# Recognizing a mixed helical surface on a bacterial carbonic anhydrase

A surface that mixes charged and aromatic side chains poses a double problem: a binder must cover the nonpolar parts while compensating polar groups for the water they lose. This site on a bacterial carbonic anhydrase is such a surface, built mainly from helices and loops. The binder is an antibody Fv.

Target sequence: MSHGKFASLITCMDGRVQNAGNEFMKKTFNVDYVDVITEPGPNKILSENNLNAIVDNIYKRVDVSVFSHGSDVIAVAGHYDCAGNPVNKETQDIQTANAAKLIKAKFPDKKVIGLWIDKDFKTAEIIYTAE

Starting Fv: VH: DVQLQESGPSLVKPSQTLSLTCSVTGDSVTSDAWSWIRKFPGNRLEYMGFVNINGKTYYNPSLKSRISITRDTSKNQYYLDLNSVTTEDTATYYCANILEDYWGQGTLVTVSA VL: DIVLTQSPATLSVTPGNSVSLSCRASQSIVDFLHWYQQKSHESPRLLIKYASTRVSGIPSRFSGSGSGTDFTLSINSVETEDFGMYFCQQYQGSKFTFGGGTKLEIK

Predicted structure:
């Protein structure tokens, strides 16, 4: 029995963004399920490129999504009014793009994108696609 | 909790197919990714491939034309078939879940005329 | 393809002394390098994940460091139970590779 198609989404734990991120990934990439990996402000956390237990655990959960579930797309998201990353959109987009570059280095055969979830907490847009 | 056990022949003749079974207990073969790894004489390890929760497989390119990994969900087992073996395929074969660090005990397979 | 080169191939040590084992990647793998131990007649066991994170239950005398291409496993005050093979491993893009191993043996 097939478990369906999966994608990975690294996003803030903020409950306001969960529906928007999930629906964007399902619709845009035609997947059945989204593996959601959360931290407070994970775009900042990953972009700092520190070798710590939080970062290791993020990658462990991405490994499960990629290897066990077969995800071919990985997104990392920033969002409006993030308590864990209280900076403007311009700064968050730079952090999100840098996080996506680091993720792409680990998963060069996967599509890796950066997202922004806007002030309505419903609209998501791609702000970066890693090459 | 999770246990893996390899079974199969200890001796295979050149040009034949090497077939091994991994029996999984404490977890479902459809709920994770399951791997085969081998250790050659001289202690070199080689990753062979894995099967994911949907039955999709990923193989080491050096083995791609000869390797097949399959599973039987009703028996909670997964399998290795390695075709057209030579003496260079003599190794200890392990089944494993690499991400969770579960390994079988290993089974030595000797390829000899 | 990424090649992991381990050195030395064999390392002889008197129990109580400290050692360092080297793993070098042919291109940057950031910190996505893992260390395994395999004793005689046993299965491999994960010691360190993501270059420096010790797995729960692994003694504190084991530590890992490095990023990019150069990685080190350190064992402070080697105990007799530590002798055996040590492998580094990475799995960028479903391409799982192991280093050639370092045999740690009694001097």
């Amino acid at each position: 029995m097939s478990h369906g198609k999966f994608a990975s989404l690294i996003t803030c734990m903020d409950g306001r963004v969960q529906n928007a991120g999930n629906e964007f990934m399902k619709k845009t990439f035609n997947v059945d399920y989204v593996d959601v990996i959360t931290e407070p402000g994970p775009n900042k956390i990953l972009s700092e490129n520190n070798l710590n237990a939080i970062v290791d655990n993020i990658y462990k959960r991405v490994d499960v999504s990629v290897f066990s579930h077969g995800s071919d797309v990985i997104a990392v998201a920033g969002h409006y009014d993030c308590a864990g990353n209280p900076v403007n959109k311009e700064t968050q987009d730079i952090q999100t793009a840098n996080a996506a570059k680091l993720i792409k280095a680990k998963f060069p055969d996967k599509k890796v994108i950066g997202l922004w979830i806007d002030k309505d907490f419903k609209t998501a847009e791609i702000i970066y696609t890693a090459e | 909790d999770v246990q893996l056990q390899e079974s199969g022949p200890s001796l295979v003749k050149p040009s034949q197919t090497l077939s091994l079974t991994c029996s999984v207990t404490g977890d479902s073969v459809t709920s994770d990714a399951w791997s085969w790894i081998r250790k050659f004489p001289g202690n070199r390890l080689e990753y062979m491939g894995f099967v994911n929760i949907n039955g999709k497989t990923y193989y080491n390119p050096s083995l791609k034309s000869r390797i097949s990994i399959t599973r039987d969900t009703s028996k909670n087992q997964y399998y290795l078939d390695l075709n057209s073996v030579t003496t260079e395929d003599t190794a200890t074969y392990y089944c494993a879940n690499i991400l969770e660090d579960y390994w079988g005990q290993g089974t030595l397979v000797t390829v000899s005329a | 393809d990424i090649v992991l080169t381990q050195s030395p191939a064999t390392l002889s040590v008197t129990p109580g002394n400290s050692v360092s084992l080297s793993c070098r990647a042919s291109q940057s793998i950031v910190d996505f390098l893992h260390w395994y131990q395999q004793k005689s007649h046993e299965s491999p066991r994960l010691l360190i994940k993501y270059a420096s994170t010790r797995v729960s239950g692994i003694p504190s005398r084991f530590s890992g460091s490095g990023s990019g291409t150069d990685f080190t496993l350190s064992i402070n005050s080697v105990e007799t139970e530590d002798f055996g093979m040590y492998f580094c491993q990475q799995y960028q893009g479903s391409k799982f590779t192991f280093g050639g191993g370092t045999k740690l043996e009694i001097k």

Every structure here is predicted, and every outcome is inferred from those predictions without measurement. Antibody residues are marked HC (heavy chain) or LC (light chain), and unmarked residues belong to the target. Numbering runs sequentially along each chain. Each design is compared with its parent, the best design so far.

## The HC loop beside Ser68 and the LC face beside Tyr59

Mutating HC isoleucine 53 to serine is predicted to be very harmful. The isoleucine lies against His3, Phe6, Ser68 and His69. Serine keeps the backbone pairing with Ser68 and adds a hydrogen bond there, but gives up the packing and a backbone hydrogen bond to His3. New polar contacts apparently cannot replace the nonpolar bulk.

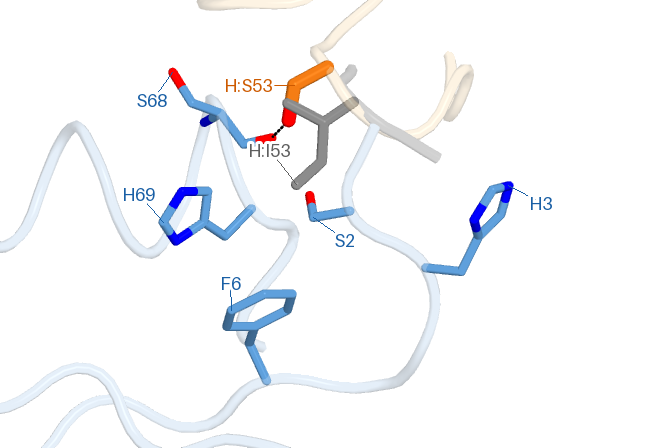
HC isoleucine 53 (gray) to serine (orange), with the target's His3, Phe6, Ser68 and His69 in blue. Throughout, dashed lines are the polar contacts of just the one model drawn; a bond that most other predictions lack is treated as absent in the text.

LC phenylalanine 32 to asparagine is also predicted to do great harm. The parent's ring rests against Tyr59 and Lys106, whereas the mutant cannot be placed reliably on the target. A small amide probably covers these side chains too poorly.

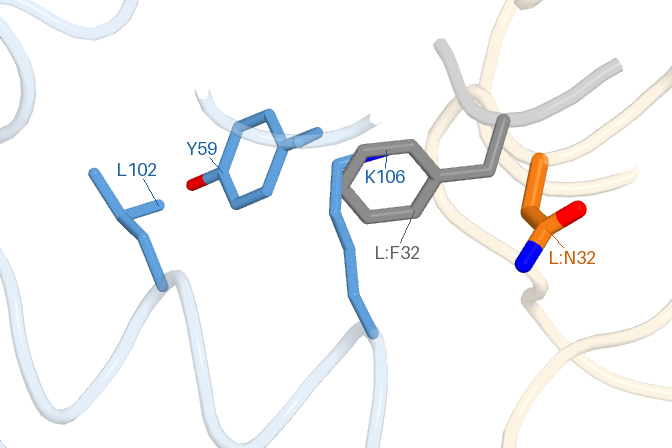
LC phenylalanine 32 to asparagine, near Tyr59, Leu102 and Lys106.

HC asparagine 52 to tryptophan is predicted to be strongly harmful. The asparagine fits against Ser68, and no dependable complex emerges after the mutation. The indole may simply be too large for the space.

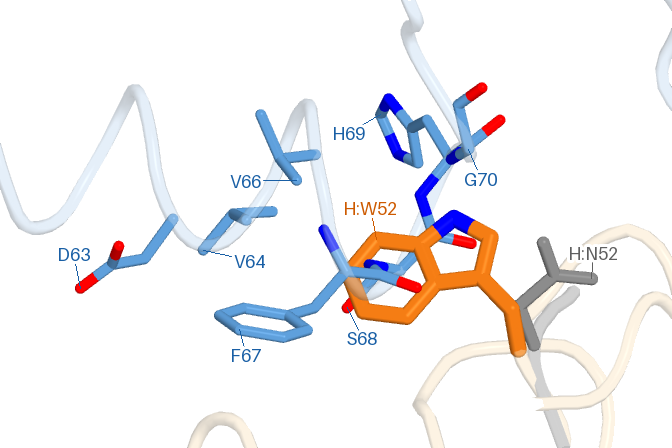
HC asparagine 52 to tryptophan, overlaid on the parent's pose beside Phe67, Ser68 and His69.

Pairing HC asparagine 54 to histidine with LC glutamine 92 to tyrosine is predicted to be very harmful. In the parent, the asparagine hydrogen-bonds to Ser2 and the backbone of His3 and Gly4, while the glutamine bonds to the Ala105 backbone. With these amides replaced, the binding mode becomes uncertain, and neither mutation can be blamed alone.

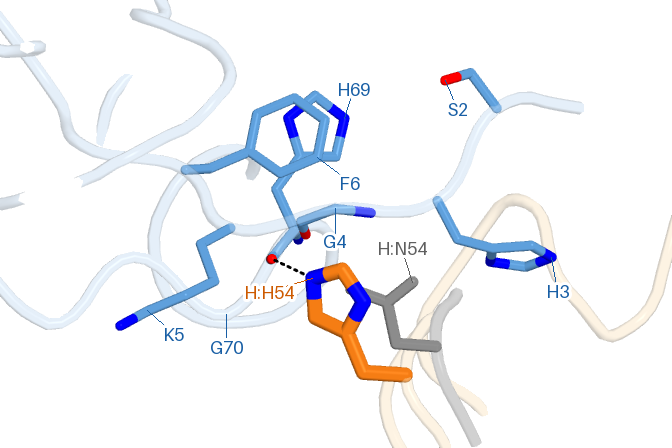
HC asparagine 54 to histidine, beside Ser2, His3 and Gly4.

## The acidic stretch from Asp56 to Asp63

Severe harm is predicted for LC tyrosine 50 to glutamate. The tyrosine lies across Asp56 and Tyr59 and hydrogen-bonds to Asp63 and the Lys60 backbone. The mutant finds no convincing placement, plausibly because it trades a ring for a negative charge near the aspartates.

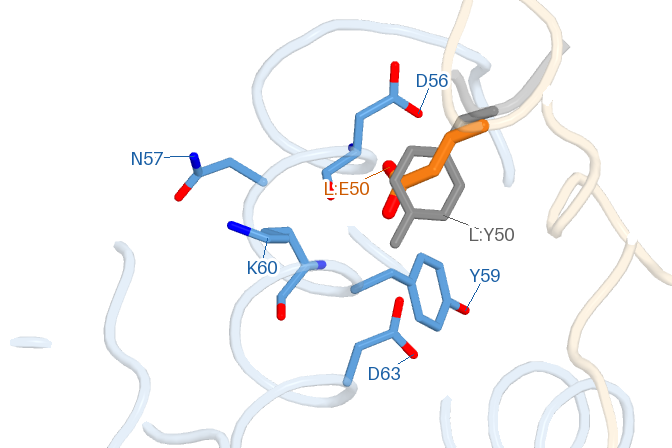
LC tyrosine 50 to glutamate, overlaid on the parent's pose with Asp56, Tyr59, Lys60 and Asp63.

HC leucine 99 to lysine is likewise predicted to be very harmful. Leucine touches Asp63 and Phe67, while the lysine design gives no trustworthy complex. Although lysine could in principle pair with Asp63, stripping water from its charge beside a phenyl ring may cost too much.

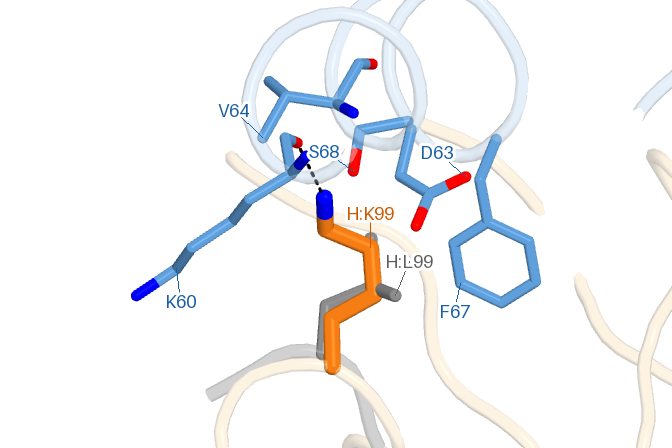
HC leucine 99 to lysine, near Lys60, Asp63 and Phe67.

## The target's N-terminus and His69

The conservative mutation HC isoleucine 53 to leucine is predicted to be harmful. Leucine still meets His3 and His69 and keeps the backbone pairing with Ser68, but loses the packing against Phe6 and Ser68 and the hydrogen bond to His3. Since these residues are isomers, the position of the branch seems to matter.

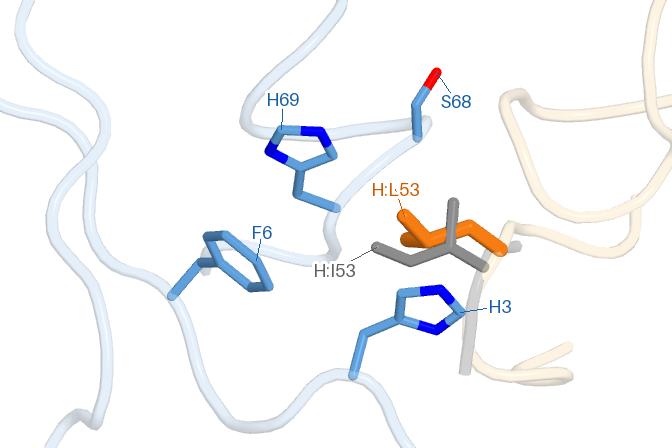
HC isoleucine 53 to leucine, among His3, Phe6, Ser68 and His69.

For HC asparagine 54 to tyrosine, the predicted effect is very harmful. The parent's hydrogen bonds to Ser2, His3 and Gly4 give way to an unresolved binding mode. A long aromatic side chain probably cannot reproduce the amide's close fit to the backbone.

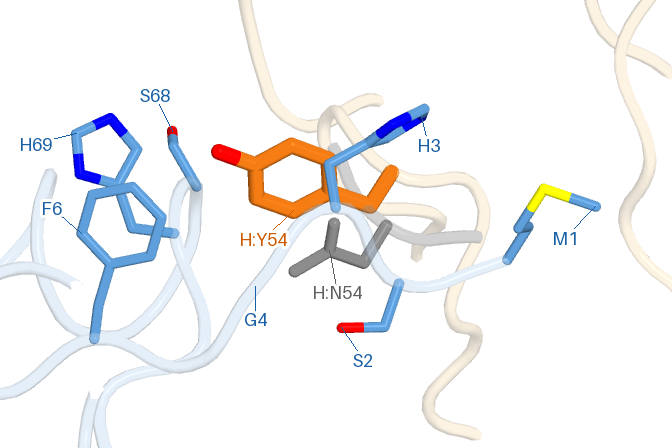
HC asparagine 54 to tyrosine, beside Met1, Ser2, His3 and Gly4.

Changing HC isoleucine 53 to asparagine is predicted to be highly harmful. No credible arrangement replaces the parent's packing between His3 and His69. Together with serine and leucine, this suggests that the position needs nonpolar character first and a matching shape second.

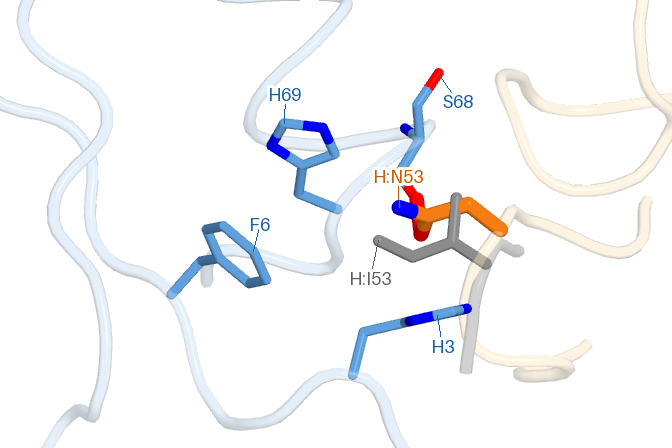
HC isoleucine 53 to asparagine, with His3, Phe6, Ser68 and His69.

A design combining HC asparagine 54 to lysine and LC serine 94 to histidine is predicted to suffer great harm. It removes the amide that holds the N-terminal loop and enlarges a residue that only grazes Phe67 and Asp109. The modelled complex is too uncertain to show new contacts, and the two effects cannot be separated.

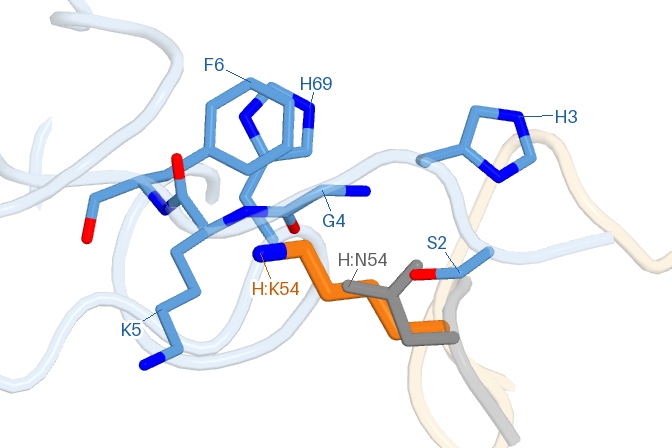
HC asparagine 54 to lysine, overlaid on the parent's pose near Ser2, His3 and Gly4.

## The LC surface over Leu51, Phe67 and Lys106

Together, LC phenylalanine 32 to tyrosine and LC threonine 53 to valine are predicted to be helpful. Tyrosine preserves the ring's contacts, reaches Ala105, and adds hydrogen bonds to Tyr59 and the Leu102 backbone. Valine exchanges a hydrogen bond to Asp56 for packing against Leu51 and Asp56, and that aspartate gains a salt bridge to LC Lys49. Elsewhere, LC Tyr50 loses its bond to Asp63 and HC Ile53 its contact with Phe6. Either mutation could account for the gain, and both pass into the new parent.

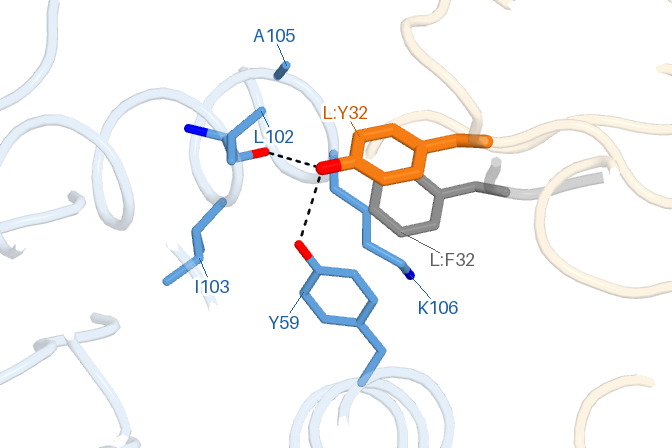
LC phenylalanine 32 to tyrosine, with Tyr59, Leu102, Ala105 and Lys106.

On this parent, LC phenylalanine 96 to isoleucine is predicted to be very harmful. Either side chain touches Phe67, so the direct contact does not explain the loss. Ring against ring may be the better fit, and the effect may spread: LC Tyr91 loses its hydrogen bond to Lys106, and LC Tyr50 its contact with Leu51.

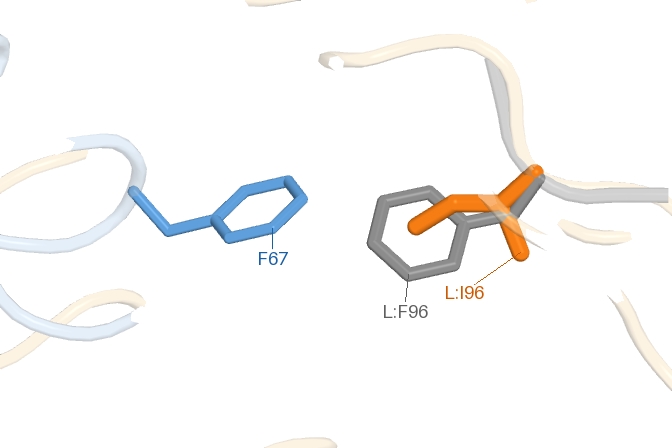
LC phenylalanine 96 to isoleucine, beside Phe67.

A helpful effect is predicted for LC aspartate 31 to serine. Contact with Leu51 persists, while HC Ala33 gains packing against Ser68 and LC Val53 against Asn52. The local contacts give no clear reason, but a neutral residue may sit more comfortably beside a leucine and near the acidic Asp56. The serine is carried forward.

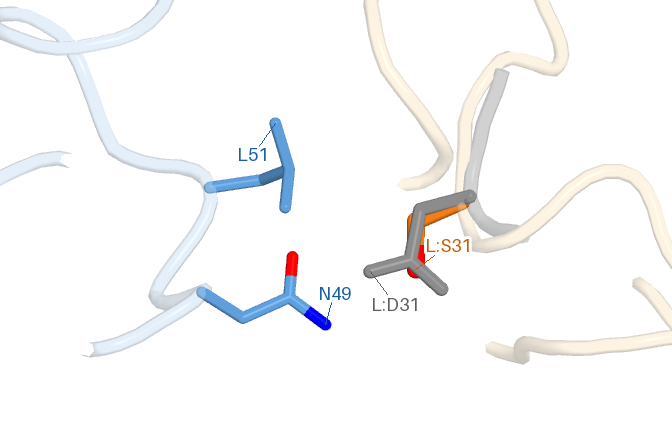
LC aspartate 31 to serine, near Asn49 and Leu51.

LC glutamine 92 to isoleucine is predicted to be helpful. Glutamine bonds to the Ala105 backbone and touches Pro108. Isoleucine gives up that bond but lies against Lys106 as well as Pro108, and LC Ser94 settles against Phe67. The proline ring and the lysine's methylene chain probably suit a nonpolar partner. This design becomes the parent.

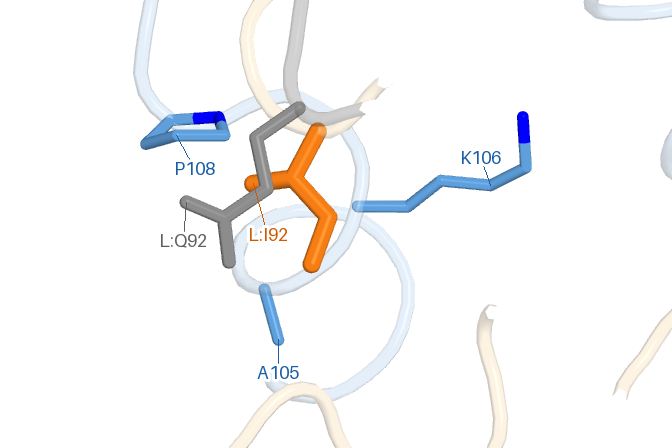
LC glutamine 92 to isoleucine, beside Ala105, Lys106 and Pro108.

Mutating LC tyrosine 32 to histidine is predicted to be harmful. Histidine retains the packing against Tyr59 and Lys106, but loses Ala105 and the hydrogen bonds to Tyr59 and Leu102. The smaller ring seems to lack the phenol's reach.

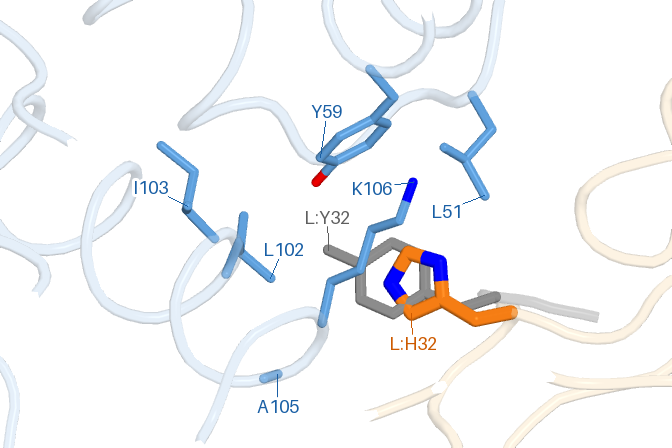
LC tyrosine 32 to histidine, with Tyr59, Leu102, Ala105 and Lys106.

The prediction for LC tyrosine 91 to phenylalanine is one of great harm. Tyrosine hydrogen-bonds to Asp63 and Lys106 and nestles against them and Phe67. Phenylalanine keeps only the packing with Lys106. The hydroxyl appears both to satisfy these charged groups and to hold the ring in place.

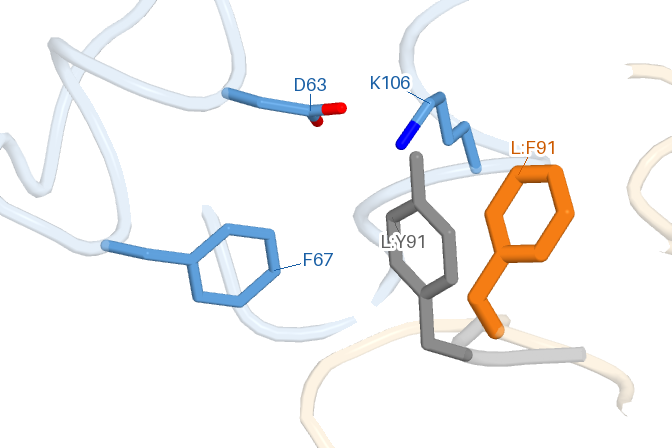
LC tyrosine 91 to phenylalanine, among Asp63, Phe67 and Lys106.

## The interface as a whole

The best design carries four LC mutations: aspartate 31 to serine, phenylalanine 32 to tyrosine, threonine 53 to valine and glutamine 92 to isoleucine. Its interface is modelled with confidence, and it is predicted to be far better than the starting Fv.

Final Fv: VH: DVQLQESGPSLVKPSQTLSLTCSVTGDSVTSDAWSWIRKFPGNRLEYMGFVNINGKTYYNPSLKSRISITRDTSKNQYYLDLNSVTTEDTATYYCANILEDYWGQGTLVTVSA VL: DIVLTQSPATLSVTPGNSVSLSCRASQSIVSYLHWYQQKSHESPRLLIKYASVRVSGIPSRFSGSGSGTDFTLSINSVETEDFGMYFCQQYIGSKFTFGGGTKLEIK

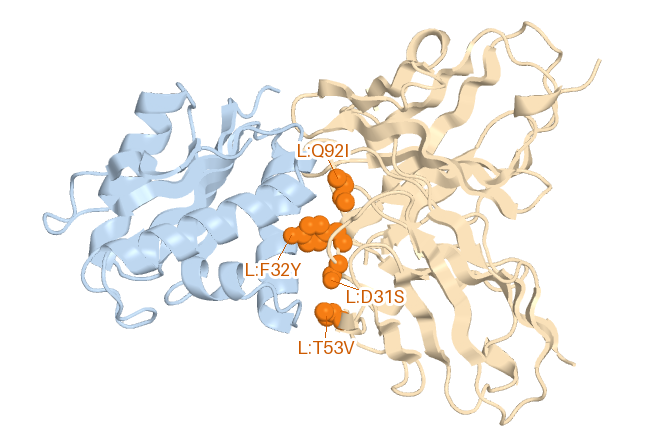
The final complex, with the target pale blue, the binder pale orange and the mutated side chains as orange spheres.

Near the target's N-terminus and Ser68, the predictions favor a branched nonpolar residue, HC Ile53, flanked by the compact amides HC Asn52 and HC Asn54. Around Phe67, they favor the nonpolar HC Leu99 and aromatic LC Phe96. Across Tyr59, Asp63 and Lys106, they favor tyrosines at LC 32, 50 and 91, with hydroxyls able to reach polar partners at LC 32 and 91. Toward the edges, they prefer a neutral LC Ser31 and a nonpolar LC Ile92, while LC Val53 is supported only alongside LC Tyr32.

The predictions argue against polar residues at HC 53, large rings at HC 52 or 54, charges at HC 99 or LC 50, smaller side chains at LC 32 or 96, and removal of the LC Tyr91 hydroxyl.